Reading an antibody's grip on an archaeal transcription regulator, one swap at a time

The target is a winged helix-turn-helix transcriptional regulator from Archaea, and the sequence shown may be one domain of it. The binder is an antibody Fv, with a heavy chain (HC) and a light chain (LC). Residues are numbered sequentially along each chain.

Target sequence: MSSFSGLPKFVTSSEVRRKLLGHLAKEAMTPTELASIEKKHISHVSRALAELKAQGLVEPVFAQSREKYYRATHHGLSLYQSVLNSPK

Starting binder: VH: DVQLKQSGSSLVQPSQSLSVTCTVSGFSLTDYTIHWVRQSPGKGLEWLGVIWTRGRVFYNAAFISRLSITKDNSKSQVFFKMNSLQARDTAIYYCARGMKGLFGAHGMKYWGQGTSVTVSS VL: DIQVTQTPSSLSASLGGKVTITCKTSQDTDYFSAWYQHKPGKGPRLLIHYTSNLAPGIPSRFSGSGSGRDYSFSISNLEPEDIATYYCLQYYSGYTFGGGTKLEIK

Modelled complex:
Amino acid sequence: MSSFSGLPKFVTSSEVRRKLLGHLAKEAMTPTELASIEKKHISHVSRALAELKAQGLVEPVFAQSREKYYRATHHGLSLYQSVLNSPK
Amino acid sequence: DVQLKQSGSSLVQPSQSLSVTCTVSGFSLTDYTIHWVRQSPGKGLEWLGVIWTRGRVFYNAAFISRLSITKDNSKSQVFFKMNSLQARDTAIYYCARGMKGLFGAHGMKYWGQGTSVTVSS
Amino acid sequence: DIQVTQTPSSLSASLGGKVTITCKTSQDTDYFSAWYQHKPGKGPRLLIHYTSNLAPGIPSRFSGSGSGRDYSFSISNLEPEDIATYYCLQYYSGYTFGGGTKLEIK
Repeated sequence: MSSFSGLPKFVTSSEVRRKLLGHLAKEAMTPTELASIEKKHISHVSRALAELKAQGLVEPVFAQSREKYYRATHHGLSLYQSVLNSPK
Repeated sequence: DVQLKQSGSSLVQPSQSLSVTCTVSGFSLTDYTIHWVRQSPGKGLEWLGVIWTRGRVFYNAAFISRLSITKDNSKSQVFFKMNSLQARDTAIYYCARGMKGLFGAHGMKYWGQGTSVTVSS
Repeated sequence: DIQVTQTPSSLSASLGGKVTITCKTSQDTDYFSAWYQHKPGKGPRLLIHYTSNLAPGIPSRFSGSGSGRDYSFSISNLEPEDIATYYCLQYYSGYTFGGGTKLEIK
């Protein structure tokens, strides 16, 4: 797990990472769904998901279909809650 | 006010199908997932499936071959259909919505009144 | 498919006492654990979500804990209204209820 001090800024410094983590904290979603919701190219979404996954903030979920869903992990949800409660 | 209102109770003959409509109010189906759960005396609570905000469905593997969940966002309605009912399918069937906000996927807080289904022998 | 083993299947306890119910899962479920109360003639009632978070309106005499594959649920200061069947739910991969625990007050 990365250093405590770096992870909030890792999320807040990227609009894409922050928004994707927020969506995945509420509902498991596919990269295609996330790209549609955020109006981003799927390559941007896939890169942000890989970055979030590498930090243990999101994970793939076993699906009934070919396409993987992602969701926030326990750590990802906890971190996102702390980001929402941060002073502006 | 969050409400989920289900279509009424059914007496179903063996091998026939069950259809239940869950009509929601106080929220939009584009913002919340809807789950289906049944309660039977012999097995207690069983989760049957969920329809997610964008229409994708995930079913309990034991039911996937005979269960269909769909919705019409503009009518605020979710449709549950289960085929090939047998006596063991006698139960109360519920639709349910998650909580608001970040914990939306973490609990089924709001429930319909239930639809009692009896499969005659 | 995640298997859920809930113990005990039934319980008898005294008013004012405390009971503990456990659920064990066949694989780690990463705190994605919830607890429900079910009474005859009524819909299920969410008590605990995310292992230890009280649902809105639920009194603090209900509690939950656990991690990995092992999750526990307790009711303290038992009241007559607590007579019910209690279910755990794993929601890490799919959604699986435990077999239930019928609580009686003696």

All structures and outcomes here are computed from models and interface scores; nothing has been measured at the bench.

The antibody sits on a surface built from several parts of the target. Helices supply A25, K26, E33, I37, H74, L77, Y80 and Q81, strands supply E59, V61, Y69 and R71, and loops supply E27, A28, T30, F62, Q64 and E67. It is a mixed surface: greasy patches around L77 and F62, acids at E27, E33, E59 and E67, and a few basic residues. HC covers the E27 to E33 stretch and the L77 helix, while LC covers E59 to F62 and H74. Each variant below is compared with the parent sequence, meaning the best design so far.

How does combining HC G101E with LC Y31H and LC Y92R affect the binder? It probably matches the parent sequence, so none of the three is carried forward. In the light chain's third loop, Y92 hydrogen-bonds to the target's E59 and rests on E59 and R71. R92 makes a salt bridge with E59 instead, but sits near the like-charged R71, a mixed exchange that may help explain the flat result. H31 still covers the target's H74, as Y31 does, and position 101 only grazes the target with either residue.

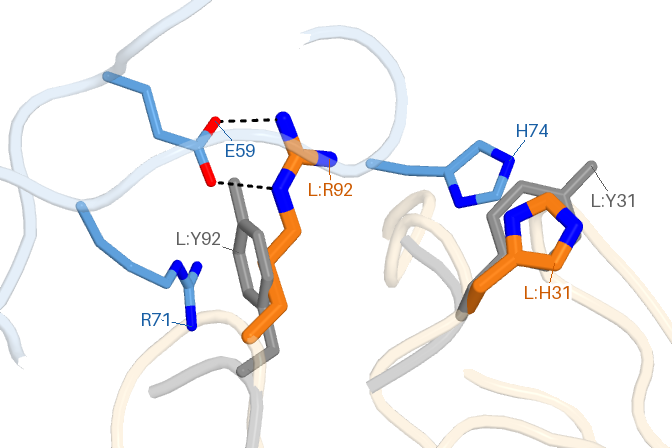
Close-up of LC Y92R and LC Y31H, with the old side chains gray, the new ones orange, and the target's E59, R71 and H74 blue. Each close-up shows one of several predicted models, with close polar atoms joined by dashes; the description keeps to bonds found in a majority of the models.

Would HC R56I, HC Y59Q and LC S93G together count as an affinity-maturing change? No, the prediction is that they erode affinity, and the parent sequence stays. In the second heavy-chain loop, R56 forms salt bridges with the target's E33 and E67 and hydrogen-bonds to Y69; I56 keeps only packing on Y69. Q59 loses the backbone hydrogen bond to Q64, and G93 loses a light touch on F62 and R71. An uncharged side chain facing two acids is a likely part of the problem, though the three swaps can't be separated.

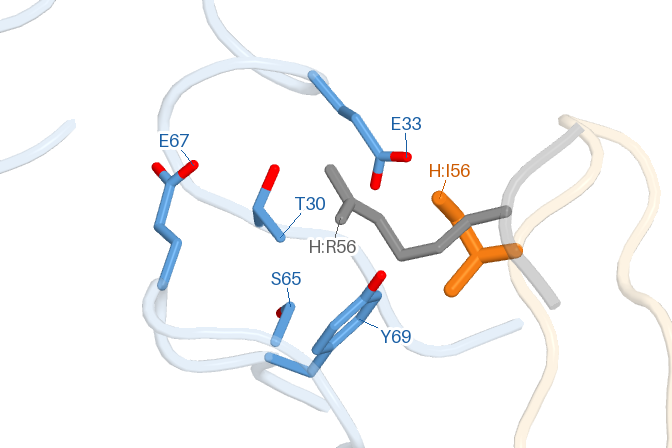
Close-up of HC R56I with the target's T30, E33, S65, E67 and Y69.

Consider HC L102I with LC Y92R. Does the pair raise, lower or preserve binding? It is predicted to raise it, and both swaps join the parent sequence. In the third heavy-chain loop, L102 packs on the target's K26, L77, Y80 and Q81, while I102 keeps Y80 and Q81. R92 again pairs with E59 and keeps its backbone hydrogen bond to R71. Nearby, HC F103 gains contact with Q81 and LC F32 with L77. The opposite charges at R92 and E59 plausibly help, but the pair doesn't show which swap matters more.

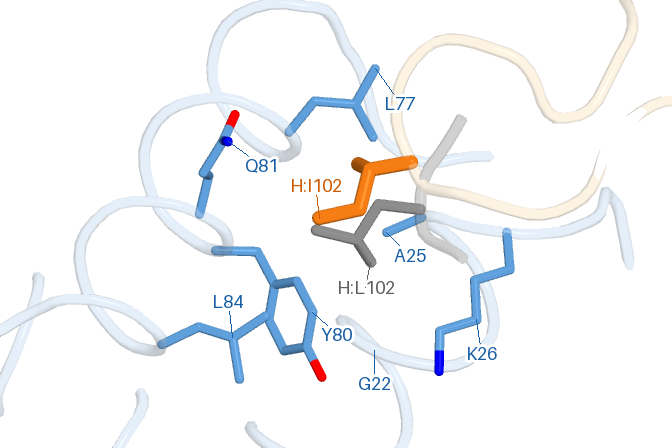
Close-up of HC L102I with the target's G22, A25, K26, L77, Y80, Q81 and L84.

How does the variant with HC T53D, LC F32L and LC G94K fare against the parent sequence? Far worse, according to the prediction, and it is dropped. In the parent sequence, T53 hydrogen-bonds to the target's E27 through both side chain and backbone, and F32 packs on R71, T73 and L77, while G94 only brushes F62. The model finds no dependable arrangement for the variant, so there are no new contacts to read. An aspartate brought up to E27 would put two negative charges together, which may contribute.

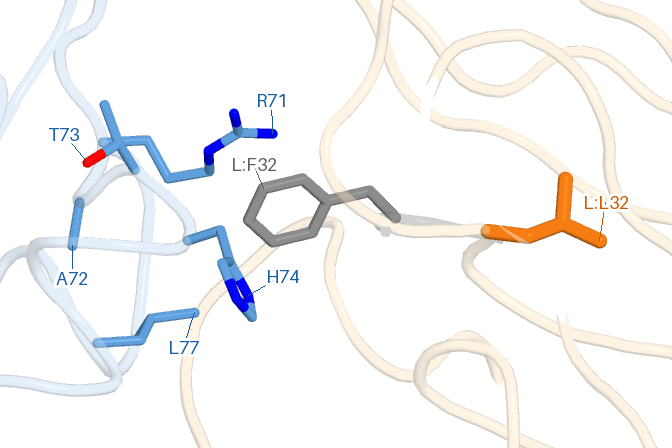
Close-up of LC F32L, the variant laid onto the earlier design's pose, with the target's R71, A72, T73, H74 and L77.

A colleague suspects that LC S93N binds more poorly than the parent sequence. Is that so? No, it is predicted to bind more strongly, and N93 is carried forward. S93, in the third light-chain loop, hydrogen-bonds to the backbone of the target's V61. N93 packs on V61 and hydrogen-bonds to the backbone of F62. Because this swap stands alone, the gain belongs to it, and a longer side chain that is still polar seems to suit the spot. Some contacts shift elsewhere: HC A105 gains a backbone hydrogen bond with K26, while LC F32 loses L77.

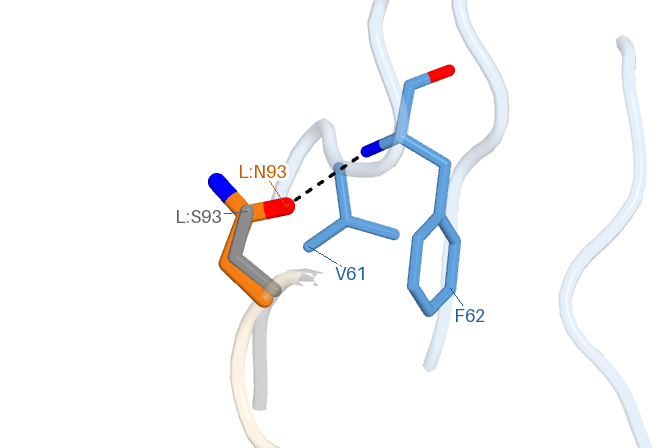
Close-up of LC S93N with the target's V61 and F62.

Do HC T33Y and LC Y95W together tend to improve or spoil binding? They are expected to spoil it, and the parent sequence stands. Locally the swaps look harmless: Y33 still packs on the target's E27 and adds a hydrogen bond to the backbone of A28, and W95 still packs on F62. Elsewhere, though, HC R54 loses I37, HC R56 loses T30 and HC I64 loses Q64, even as R54 gains a salt bridge with E33. Larger aromatic rings may be disturbing their surroundings, but the contacts don't settle it.

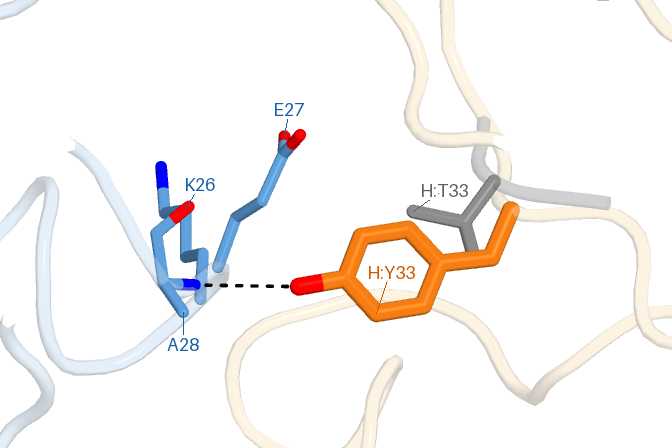
Close-up of HC T33Y with the target's K26, E27 and A28.

What happens when HC F103V is paired with LC R92G? The variant probably underperforms the parent sequence by a wide margin, and neither swap is kept. V103 still packs on the target's L77, as F103 does. G92 keeps the backbone hydrogen bond to R71 but loses the salt bridge with E59, since glycine has no side chain to offer. The whole binder also shifts, and HC T53 gives up its backbone hydrogen bond to E27. Losing a charge pair is a reasonable suspect, with the smaller V103 as a possible accomplice.

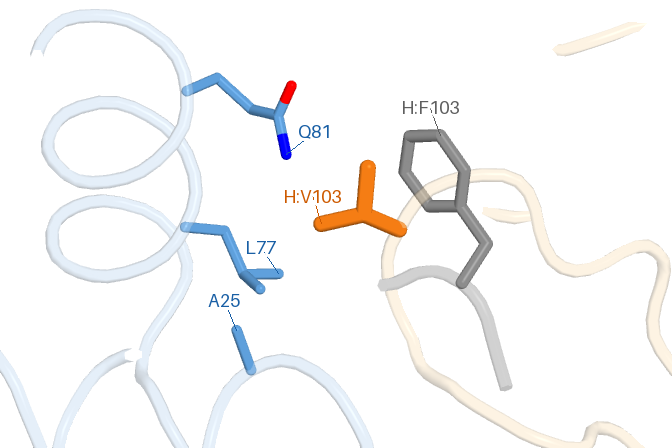
Close-up of HC F103V with the target's A25, L77 and Q81.

Would HC I102F plus LC Y50T be considered affinity-maturing? No, predicted affinity stays flat, and the parent sequence is unchanged. F102 keeps the target's L77, Y80 and Q81 and exchanges K26 for A25. In the second light-chain loop, Y50 hydrogen-bonds to H74 and packs on H74 and L77, whereas T50 only skims both. One reading is that the larger greasy ring offsets what the small threonine gives up, but the pair can't prove it.

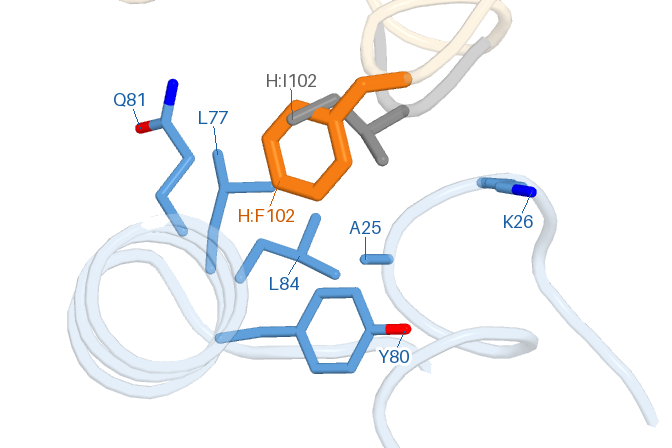
Close-up of HC I102F with the target's A25, K26, L77, Y80, Q81 and L84.

Consider HC T53S, LC N93R and LC G94L. Do they raise, lower or preserve binding? They are predicted to lower it, and the parent sequence remains. S53 keeps the side-chain hydrogen bond to the target's E27 but loses the backbone one and the packing. R93 stays on V61 yet exchanges its hydrogen bond to the backbone of F62 for one to the backbone of V61. L94 gains packing on F62. HC A105 also loses its backbone bond with K26. Serine lacks threonine's methyl group, which may explain the thinner contact at E27.

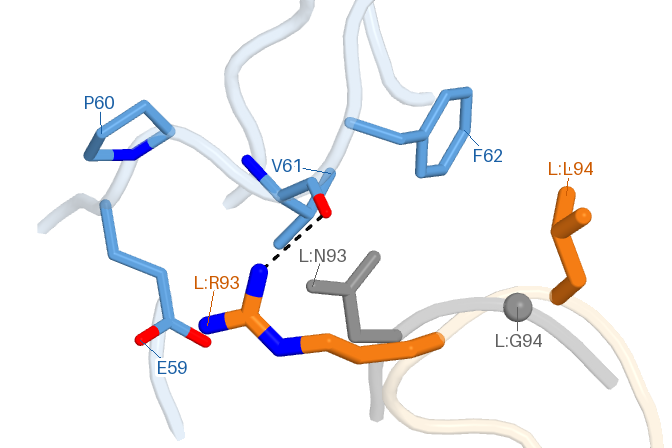
Close-up of LC N93R and LC G94L with the target's E59, P60, V61 and F62.

How does a variant with HC W52L and HC R56N fare? Worse than the parent sequence, by prediction, so it goes no further. W52, in the second heavy-chain loop, lies across the target's E27, A28, F62 and Y69; L52 holds only Y69. R56 packs on T30, E33 and Y69 and makes a salt bridge with E33, while N56 hydrogen-bonds to Y69 and packs there. The variant gives up a broad ring and a positive charge at once, and either loss could be to blame.

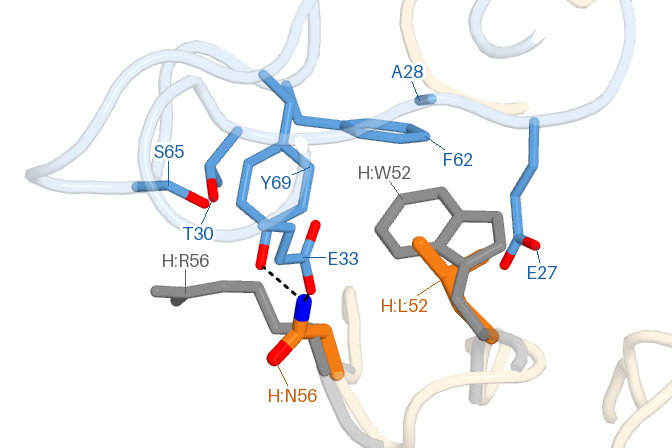
Close-up of HC R56N and HC W52L with the target's E27, A28, T30, E33, F62, S65 and Y69.

Is it fair to suspect that HC R56N, LC N93S and LC Y95L together bind more poorly? Yes, the prediction agrees, and the parent sequence holds. N56 again keeps the target's Y69 but not the salt bridge with E33. S93 and L95 have no lasting contact with the target, where N93 had held V61 and F62 and Y95 had packed on F62. The light chain's hold on this strand and loop is weakened, which probably matters, but the share due to each swap is unknown.

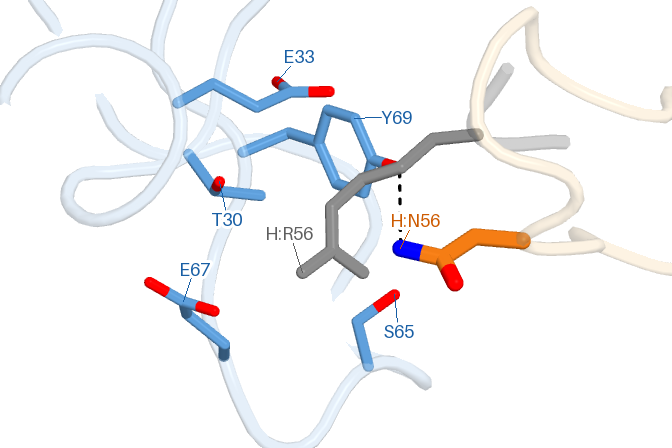
Close-up of HC R56N with the target's T30, E33, S65, E67 and Y69.

Does HC G101I, on its own, tend to improve or spoil binding? It is predicted to spoil it, and G101 stays. Neither residue does more than graze the target, so the cause probably isn't direct contact. Next door, HC I102 loses the target's L77 and Q81, and HC T33 loses E27. A bulky, branched side chain may limit how this loop can fold, though G101E, tried in company, left the ranking about level.

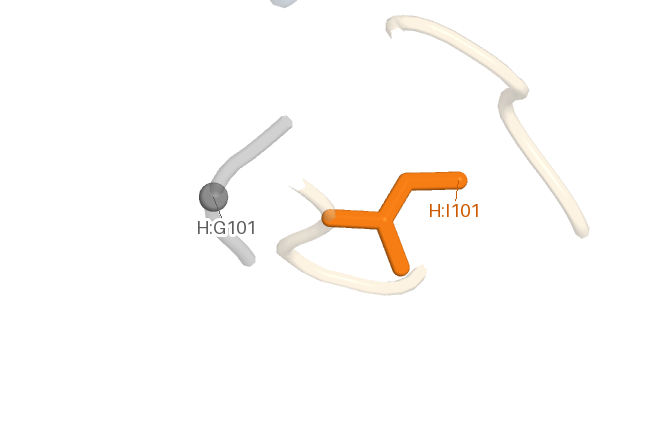
Close-up of HC G101I, where no target residue is close enough to be drawn.

How do HC Y59V and HC F103I together affect the binder? The variant probably underperforms the parent sequence and is set aside. I103 actually gathers contacts, packing on the target's A25, K26, E27 and R71 and adding a backbone hydrogen bond with A25. Against that, V59 loses the backbone hydrogen bond to Q64, and HC A105 loses its own with K26. The new contacts evidently don't make up for the rest, and the contacts alone don't say why.

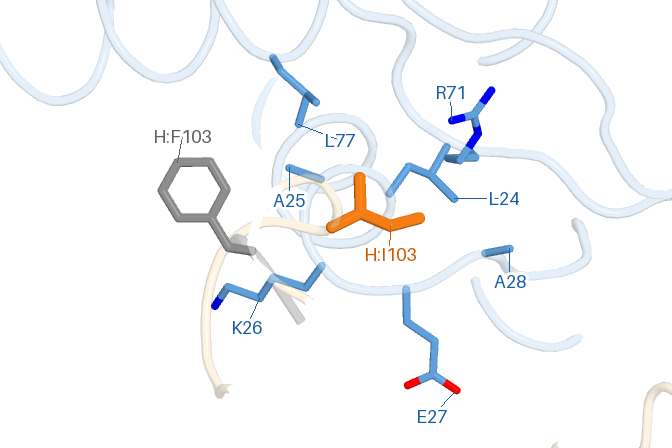
Close-up of HC F103I with the target's L24, A25, K26, E27, A28, R71 and L77.

Would HC W52V alone be an affinity-maturing change? No, it is predicted to erode affinity, and W52 stays. Where the tryptophan covers the target's E27, A28, F62 and Y69, V52 just grazes E27. HC R56 also loses its packing on T30 and E33. With no other swap involved, the result points to this position, and the likely reason is that valine is too small to span the patch.

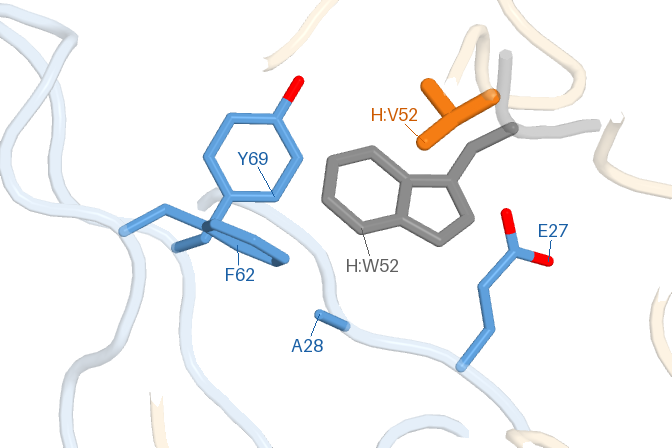
Close-up of HC W52V with the target's E27, A28, F62 and Y69.

Consider HC W52F with HC V57T and HC A105S. Do they raise, lower or preserve binding? They are predicted to raise it, and all three enter the parent sequence. F52 packs on the same four target residues as W52: E27, A28, F62 and Y69. T57, like V57, barely meets Q64 and Y69. S105 keeps the backbone hydrogen bond with K26 and adds a hydrogen bond to R71, which its hydroxyl makes possible and alanine's methyl does not. That extra bond may help, but the three swaps aren't separated.

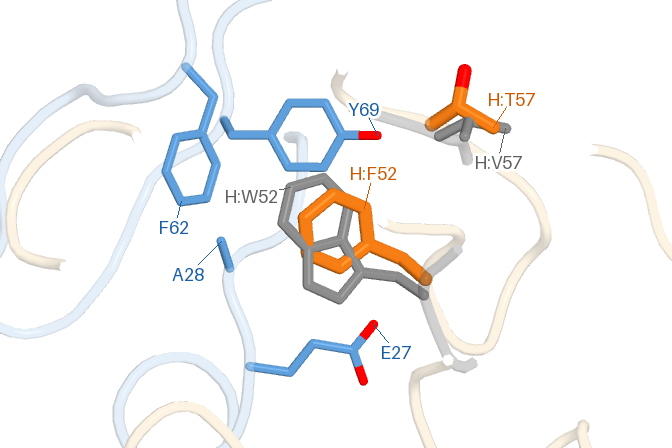
Close-up of HC W52F and HC V57T with the target's E27, A28, F62 and Y69.

How does LC Y31H fare by itself? About equally, by prediction, so it isn't carried forward. Both Y31 and H31, in the first light-chain loop, pack on the target's H74. Each is a flat aromatic ring, which probably explains why they are interchangeable here.

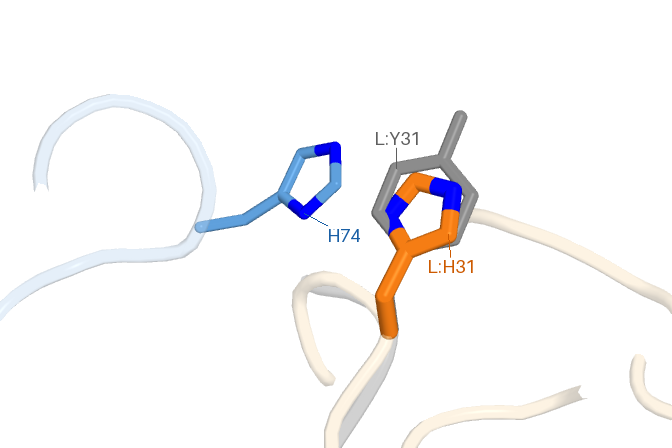
Close-up of LC Y31H with the target's H74.

Does the pairing of HC R56N and HC H106Q bind more poorly than the parent sequence, as one might suspect? Yes, and by a large margin in the prediction, so the parent sequence is kept. R56 now makes salt bridges with both E33 and E67 of the target; N56 is left with hydrogen bonds to E33 and Y69. H106 lightly touches A25 and L77, and Q106 lightly touches R71 instead. The lost positive charge is the likelier cause, though H106Q is never tested alone.

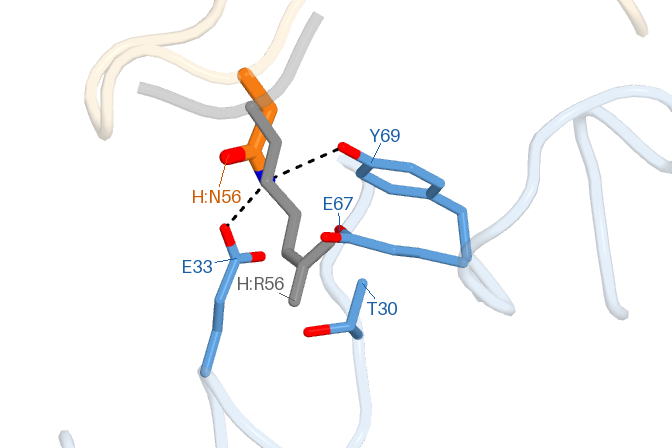
Close-up of HC R56N with the target's T30, E33, E67 and Y69.

The best design overall is therefore the one that carries HC W52F, V57T, L102I and A105S with LC Y92R and S93N. It is predicted to be far better than the starting binder, though whether it really binds is unknown.

Final binder: VH: DVQLKQSGSSLVQPSQSLSVTCTVSGFSLTDYTIHWVRQSPGKGLEWLGVIFTRGRTFYNAAFISRLSITKDNSKSQVFFKMNSLQARDTAIYYCARGMKGIFGSHGMKYWGQGTSVTVSS VL: DIQVTQTPSSLSASLGGKVTITCKTSQDTDYFSAWYQHKPGKGPRLLIHYTSNLAPGIPSRFSGSGSGRDYSFSISNLEPEDIATYYCLQYRNGYTFGGGTKLEIK

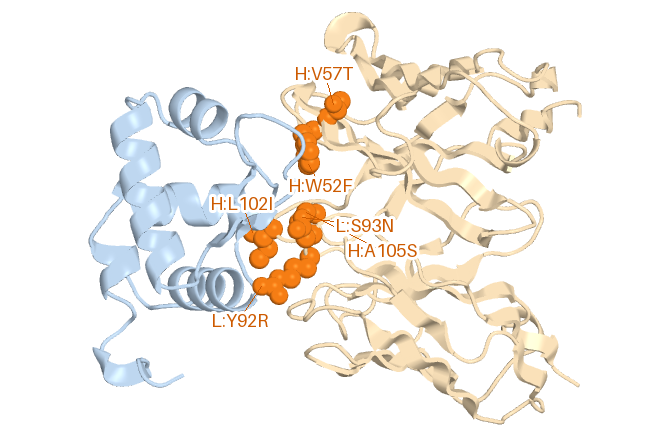
The whole final complex, target pale blue and binder pale orange, with the side chains that differ from the start as orange spheres.

So what does this target want from a binder? The predictions favor a broad aromatic ring at HC 52, over the target's E27, A28, F62 and Y69. Phenylalanine appears in a winning variant, valine alone does worse, and leucine loses in company. They favor arginine at HC 56, facing E33 and E67: isoleucine and asparagine both appear only in losing variants, although always beside other swaps. At HC 53, threonine looks like the safe choice against E27, since serine and aspartate appear only in losing variants, again in company, and adding acid there looks risky.

In the third heavy-chain loop, the clearest advice is to keep glycine at 101 rather than isoleucine. Position 102 accepts greasy side chains against L77, Y80 and Q81, with isoleucine in a winning variant and phenylalanine in a neutral one. Phenylalanine at 103 looks worth keeping, since valine and isoleucine both sit in losing variants. Serine at 105 is promising but not proven alone.

On the light chain, asparagine at 93 has the firmest support, because it helps by itself at V61 and F62. Arginine at 92 pairs with E59, but its evidence is shared: one variant with it is neutral, one wins, and replacing it with glycine coincides with a large loss. Tyrosine at 95 seems a sound partner for F62, and an aromatic residue at 31 is enough for H74. The things to avoid are small side chains where a ring covers the surface, and neutral ones where an arginine faces the target's acids.